The target was a DUF4375 domain-containing protein from Pseudomonadota.

Target sequence: MKPLATVSASELRADPSARFWALIMYLAEHSAAQKVPDFREFWLAYLYDAEVNNGGHLQYFHNQGTSNVSATVQALGRIGAEPHALLLSECWRQVQHEPLSRVASLEEYSTLASERSFVAEDKAYYALPSVTELLEGHYGSLIEHAIAIGA

Starting minibinder, 64 residues: VDLEETADRVKPIVLIEGKVVIVIRDDDDDDLIIVELEPANDGITLLQLLSAVLTRISRARRRR

The two are predicted to dock like this:
């Protein structure tokens, strides 16, 4: 695999996870790469985790929709995040049963959050092990091949 | 805004009508700062870049 990007040796000394974050930043910036089979599940698990940690499952479904949920459940299972996958699946069943209203303003989002929150599932999620740590551990070889060390 | 100090208070980050809407919570007041960002290309890319920066900062702070 040709490297997608580089990090400096000094950046890596300052943060041992610098290559992991460089891969995340590359995929965020290059949407076509998100769909490449080698990166697809890595990206889907990361994206779900980032949304839920920021604004709960409601934010995830609002920003990302539901079209990738099944693949995201599988991606979580591969890295040992089975409890996370179960929480996602439960929230997904609720959204399939009653789809989220479209919102056109922050005020409407606040109303949606008051009516459609996933408080219990989010609380359970926040007590689980870190998905970014599971990803970095599981995908060590992928990260090392994707991100080179430069000067 | 100092992202290293405020990262855990930057929530939610949501896409509304093609804009990235960011809520920043004040430290000691119930005041909210609302920032609406117009993306140059598409809102999903901007949202994902901001989310990645904040996620990295938050994880680094927890490791300390």
């Amino acid at each position: 695999m040709k490297p997608l990007a580089t990090v400096s040796a000094s950046e890596l000394r300052a943060d041992p996870s610098a290559r992991f974050w460089a891969l995340i930043m590359y995929l965020a910036e290059h949407s076509a790469a998100q769909k490449v089979p080698d990166f697809r599940e890595f990206w889907l698990a990361y994206l779900y985790d980032a949304e839920v940690n920021n604004g709960g499952h409601l934010q995830y479904f609002h920003n990302q929709g539901t079209s990738n949920v099944s693949a995201t459940v599988q991606a979580l299972g591969r890295i040992g995040a089975e409890p996370h996958a179960l929480l996602l699946s439960e929230c997904w069943r609720q959204v399939q049963h009653e789809p989220l209203s479209r919102v056109a303003s922050l005020e409407e989002y606040s109303t949606l959050a008051s009516e459609r929150s996933f408080v219990a599932e989010d609380k359970a999620y926040y007590a689980l092990p870190s998905v970014t740590e599971l990803l970095e551990g599981h995908y060590g070889s992928l990260i090392e091949h994707a991100i080179a060390i430069g000067a | 805004v100092d992202l290293e100090e405020t990262a855990d208070r930057v929530k939610p980050i949501v896409l509304i009508e093609g804009k990235v809407v960011i809520v920043i919570r004040d430290d000691d007041d119930d005041d909210l700062i609302i920032v609406e960002l117009e993306p140059a290309n598409d809102g999903i890319t901007l949202l994902q870049l901001l989310s990645a920066v904040l996620t990295r900062i938050s994880r680094a702070r927890r490791r300390r």

All structures and outcomes were computed rather than measured, with each effect judged by comparing the scores of predicted interfaces.

Round 1 made the swap I13T in the starting binder, the initial reference, and the modelled interaction got far weaker. In the binder's first strand, I13 had rested against target N54 and formed backbone hydrogen bonds to target N54, Q59 and N63. With threonine, the binder could not be placed reliably. The larger, nonpolar side chain may have helped seat the strand in this sequence, but there were no new contacts to confirm it.

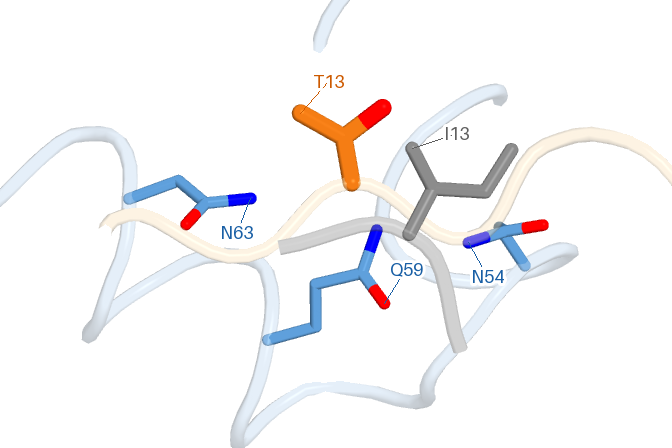
The I13T swap, with the old side chain in gray, the new one in orange, and target N54, Q59 and N63 in blue. Each close-up shows one of several predicted models, with close polar atoms joined by dashes; a bond that most other predictions lack is treated as absent in the text.

Round 2 tried R59H in the binder's second helix; the score was about level, and the reference stayed. Arginine had touched target W21 and T132, hydrogen-bonded to S17 and T132, and formed a salt bridge with E136. Histidine remained against target W21 and hydrogen-bonded to it and to D15, while binder R63 replaced R56 as the salt-bridge partner of target D15. The new contacts plausibly offset those lost.

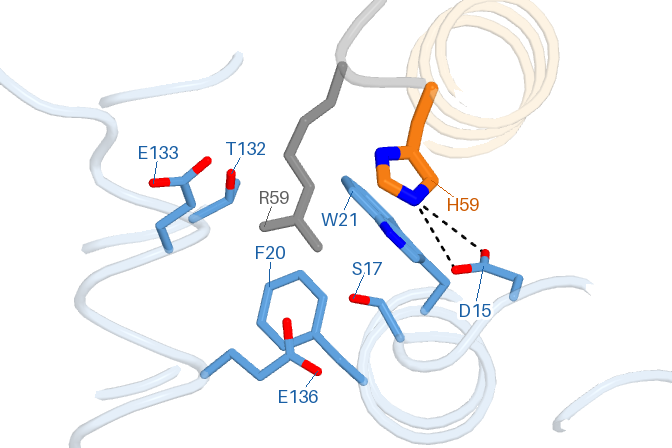
R59H among target D15, S17, F20, W21, T132, E133 and E136.

Round 3 combined L15Q, I34A and R56K, which together were expected to reduce affinity sharply. Binder Q15 preserved the backbone bonds to target H62 and N63. However, A34 in the third strand hardly reached target L106, where isoleucine had packed, and K56 in the second helix kept contact with target W21 but lost the salt bridge to D15. Binder Q48 also left target L47. No single swap could be blamed.

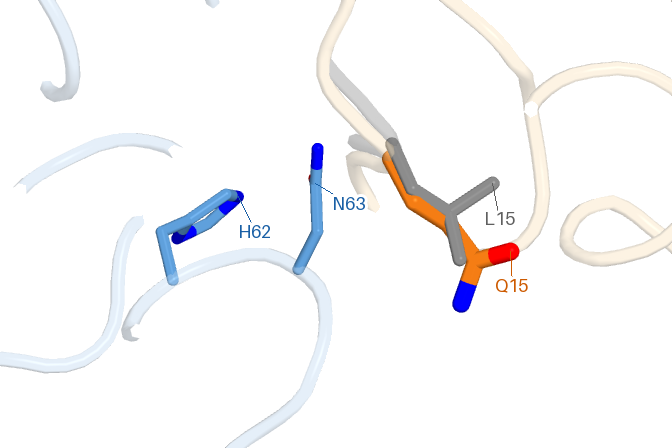
L15Q beside target H62 and N63.

In round 4, L15N alone was inferior by the score. Asparagine made the same backbone bonds to target H62 and N63 as leucine, and the binder even gained contacts, from L49 to target M25 and from the A52 backbone to target Y46. The contacts therefore did not explain the decline, although asparagine's low preference for strands may have contributed.

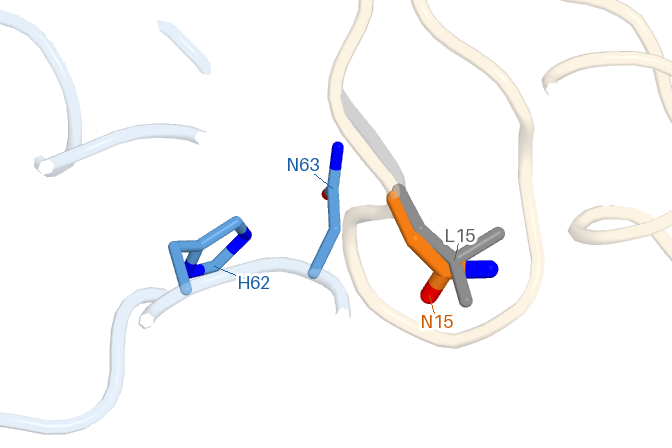
L15N with target H62 and N63.

Round 5 introduced E17R in the loop after the binder's first strand, a swap expected to hurt badly. Glutamate had formed a salt bridge with target R102 and lain against A104, whereas the arginine variant had no dependable placement. Reversing the charge probably turned an attraction into a repulsion.

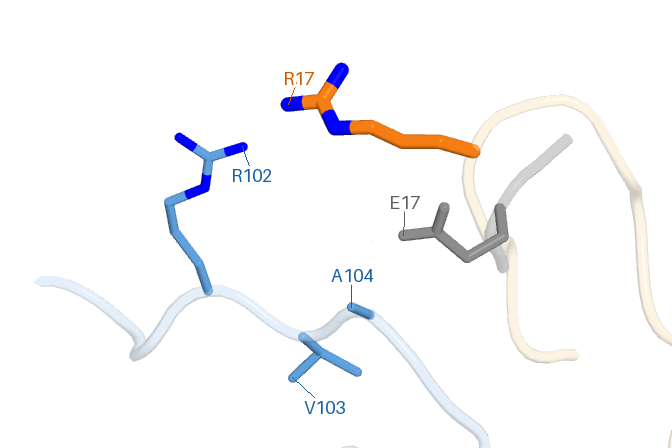
E17R near target R102, V103 and A104.

Round 6 tested E17N, and the modelled interaction became much weaker. Asparagine still touched target A104 but could not form the salt bridge to R102, and binder R59 lost its hydrogen bond to target S17. Since even a neutral replacement was costly, the negative charge seemed important in this reference.

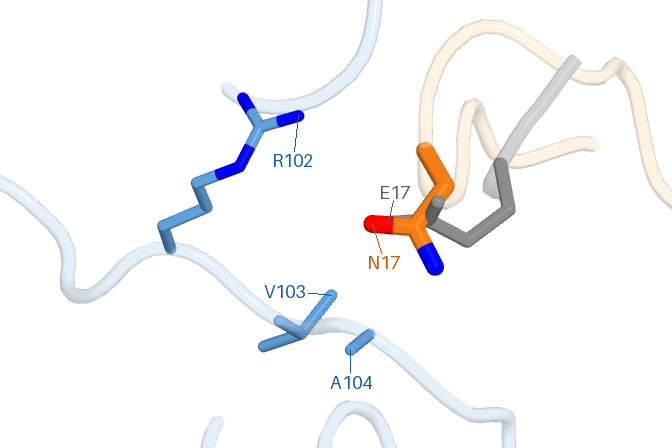
E17N alongside target R102, V103 and A104.

With I13Q, round 7 produced a design far inferior by the score. Glutamine retained the backbone bonds to target N54, Q59 and N63, as well as the packing against N54. The losses lay elsewhere: binder K11 left target N54, binder Q48 left target A28, and binder R59 lost its bond to the backbone of target T132. The side chain at position 13 may thus have influenced how the whole binder sat.

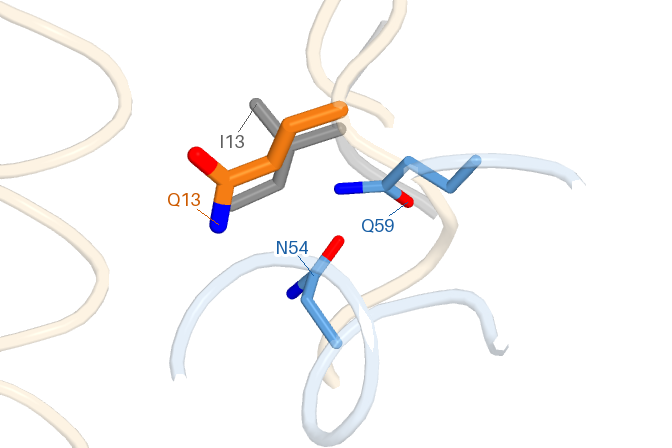
I13Q next to target N54 and Q59.

Round 8 made the swap P12A in the first strand, which was expected to enhance affinity and gave a new reference. Proline had leaned on target Y109, while alanine only grazed N54 and Q59. Binder V10 and K11 lost their contacts with target N54, and binder R59 stopped packing against target T132. These losses did not account for the gain. One possibility was that removing proline, which restricts the backbone and lacks an amide hydrogen, let the strand adopt a better shape.

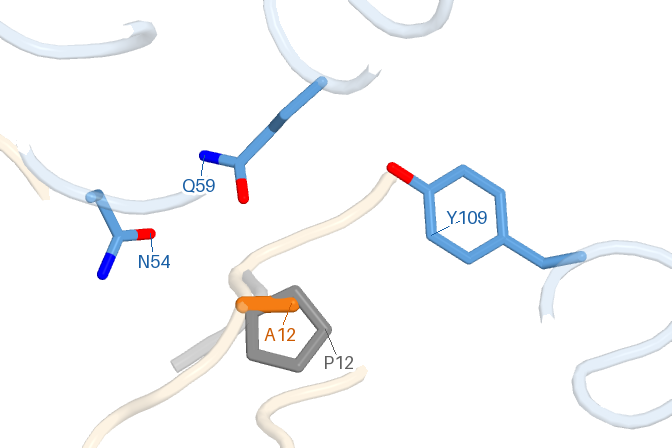
P12A with target N54, Q59 and Y109.

Round 9 added I13T, V14L and R56I; the modelled interaction got stronger, and all three were carried forward with P12A. Binder T13 kept the backbone bonds to target N54, Q59 and N63 and exchanged packing on N54 for a side-chain hydrogen bond. Binder L14, like valine before it, lay against target Q59, H62 and Y109. Binder I56 gave up arginine's contacts with target D15 and W21 and only brushed M25.

The binder also shifted on the target. Its L15 and L50 now packed against target N63 in place of its L47, its Q48 traded a bond to target Q34 for one to the E29 backbone, and its V21 left target L106. The gain belonged to the swaps as a group. Notably, I13T had been very harmful alone in round 1, so its effect apparently depended on the surrounding sequence.

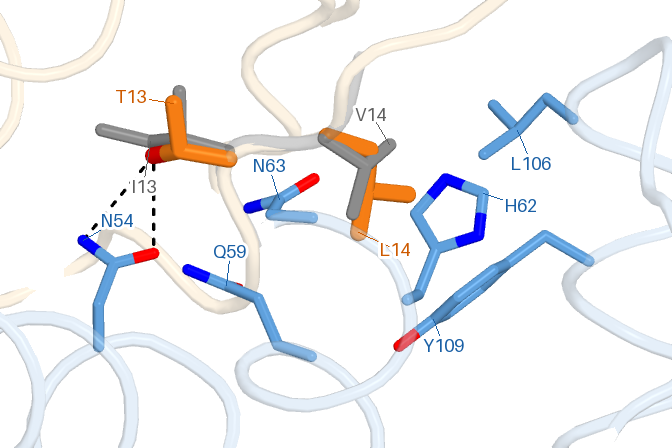
I13T and V14L amid target N54, Q59, H62, N63, L106 and Y109.

Round 10 applied E17Q, L47Q and S58D, which left predicted affinity about unchanged and were not kept. In the second helix, binder Q47 hydrogen-bonded to target Q64 and the N63 backbone, where leucine had only skimmed Q64. Binder D58 touched target W21 as serine had, but sat near the like charge of target D49, and binder R62 lost its bonds to target S17 and E136. Binder Q17 kept the contact with target A104. In this reference E17 no longer bridged to target R102, which may explain why removing its charge was now tolerated.

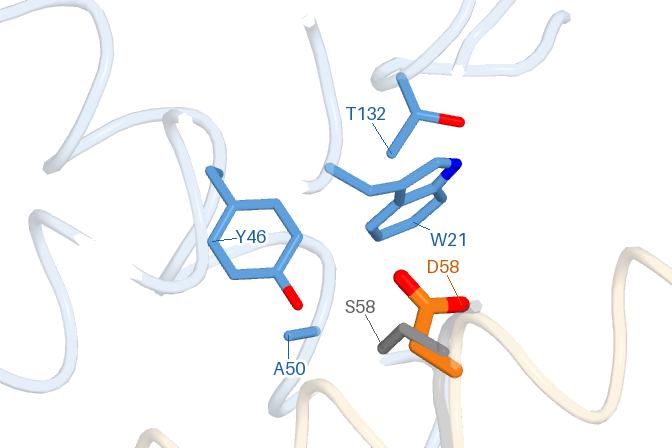
S58D near target W21, Y46, A50 and T132.

Round 11 isolated L47Q, which was neither superior nor inferior by the score, so the reference stood. Glutamine again replaced a marginal contact with hydrogen bonds to target Q64 and the N63 backbone. Such bonds may have done little more than repay the cost of removing water from the polar groups.

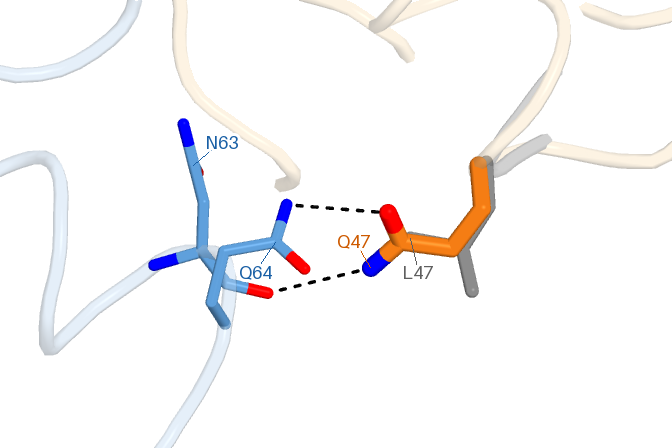
L47Q beside target N63 and Q64.

Round 12 brought together E17R, R59Q and R61S, and the set was expected to reduce affinity greatly. In the reference, binder E17 touched target A104, binder R59 paired with target D15 and lay on W21, and binder R61 bonded to the backbone of target N53. The variant yielded no trustworthy arrangement for comparison. Round 5 made E17R a suspect, but removing the two helix arginines could also have mattered.

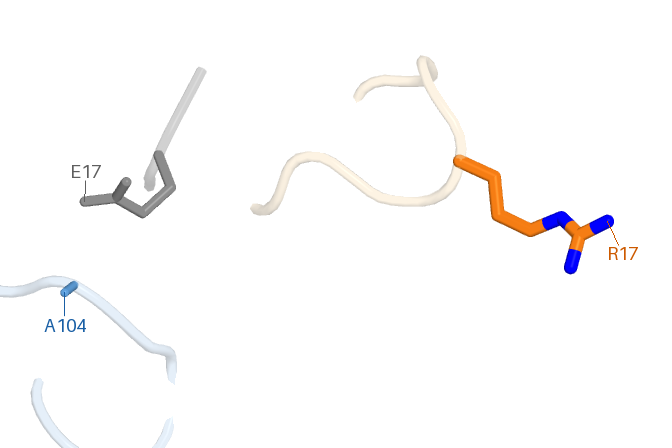
E17R near target A104, with the variant laid onto the earlier design's pose.

In round 13, N41D left the modelled interaction about as strong as before and was not adopted. Neither side chain at this binder loop position made a lasting contact with the target, so the added charge probably had little to act on.

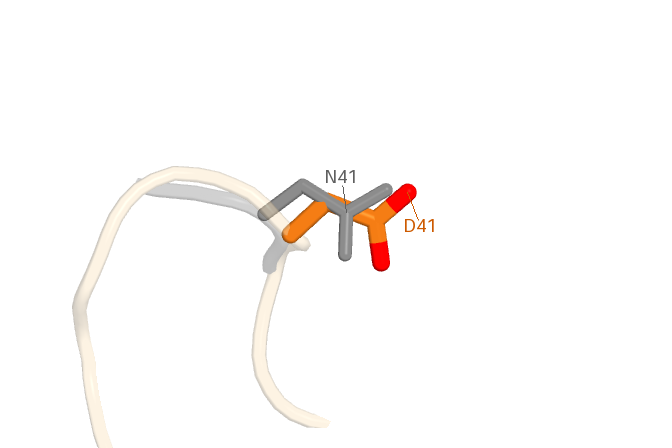
N41D, with no target residue close enough to be drawn.

Round 14 examined S58D alone; it was expected neither to help nor to hurt, and serine stayed. Aspartate kept the contact with target W21 and added a hydrogen bond to Y46, but lay close to the negatively charged D49. Binder R62 again lost its bonds to target S17 and E136. Gains and losses appeared to cancel.

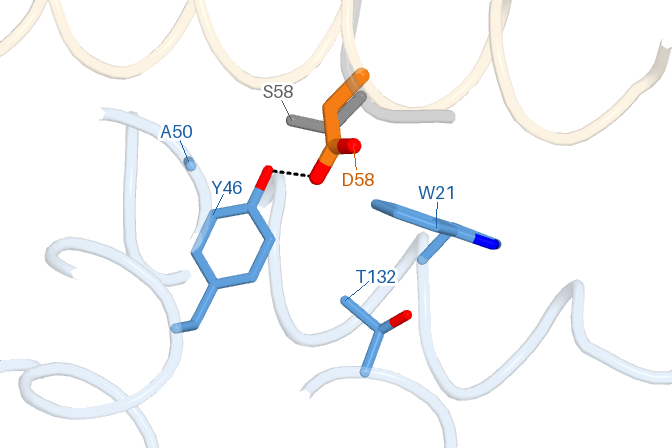
S58D with target W21, Y46, A50 and T132.

Round 15 combined L14R, L15K and R61K, and the result was far inferior by the score. Binder K61 preserved the bond to the target N53 backbone, but the first strand lost much of its hold. Position 14 left target Q59, H62 and Y109, position 15 left target H62 and N63, and T13 lost its bonds to target N54 and Q59. The binder shifted so that its K19, V20 and V21 met target H62 and N63 instead. Charged side chains probably suited this surface less well than the leucines, though neither swap was tested separately.

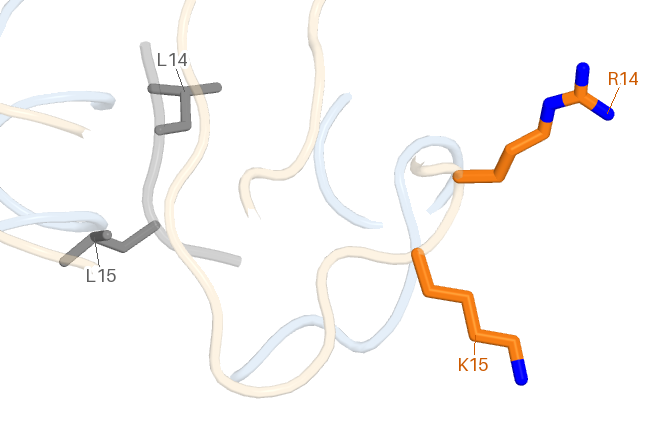
L14R and L15K, with the old binder laid onto the new pose and no target residue near enough to be drawn.

Round 16 tried L47Q, T55A and S58D, with essentially no change in predicted affinity, and the reference was retained. Binder Q47 bonded to target N63 and Q64 as before. Binder T55 had packed against target W21, I24 and M25 and bonded to Y46, all of which alanine scarcely reached, while binder D58 bonded to target Y46 near D49. Binder R62 exchanged target S17 and E136 for a salt bridge with D49, and binder R59 lost its bridge to target D15. The new polar contacts may have compensated for the losses.

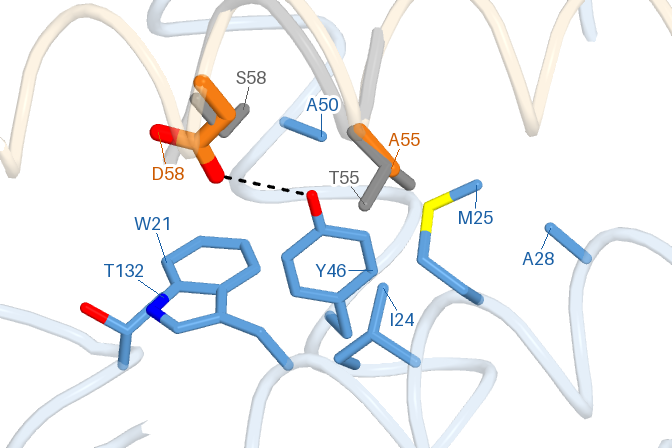
T55A and S58D among target W21, I24, M25, A28, Y46, A50 and T132.

The best design overall came from round 9 and carried P12A, I13T, V14L and R56I. It was far superior to the start by the score, and its interface was predicted with confidence.

Final sequence: VDLEETADRVKATLLIEGKVVIVIRDDDDDDLIIVELEPANDGITLLQLLSAVLTIISRARRRR

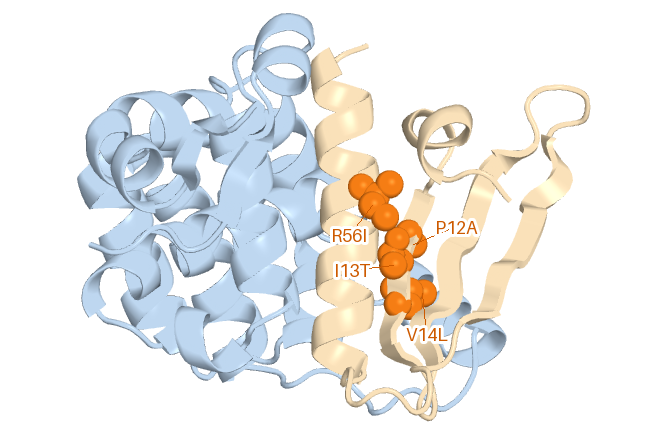
The final complex, with the target in pale blue, the binder in pale orange, and the side chains changed by P12A, I13T, V14L and R56I as orange spheres.

The predictions favored a binder whose first strand offered backbone hydrogen bonds from positions 13 and 15 to target N54, Q59, H62 and N63. Nonpolar side chains supported that strand, with binder L14 against target Y109 and H62, binder L15 against target N63, and binder I16, V23 and I34 around target L106. Alanine was preferred to proline at binder position 12, and threonine at 13 succeeded only alongside other swaps. Glutamate was the safest choice at 17.

The binder's second helix supplied the other main contact surface. Its S51 and L54 packed against the target, its T55, S58, R59 and R62 gathered around target W21, and its R59, R62 and R63 met the acidic target residues D15 and E136. This helix tolerated several swaps, but extra hydrogen bonds from positions 47 and 58 brought no predicted gain. The changes to avoid in the binder, by these predictions, were glutamine at 13, asparagine at 15, arginine at 17, and loss of the acid at 17 while it paired with target R102. Combinations that put polar or charged side chains at binder positions 14 and 15 were also strongly disfavored.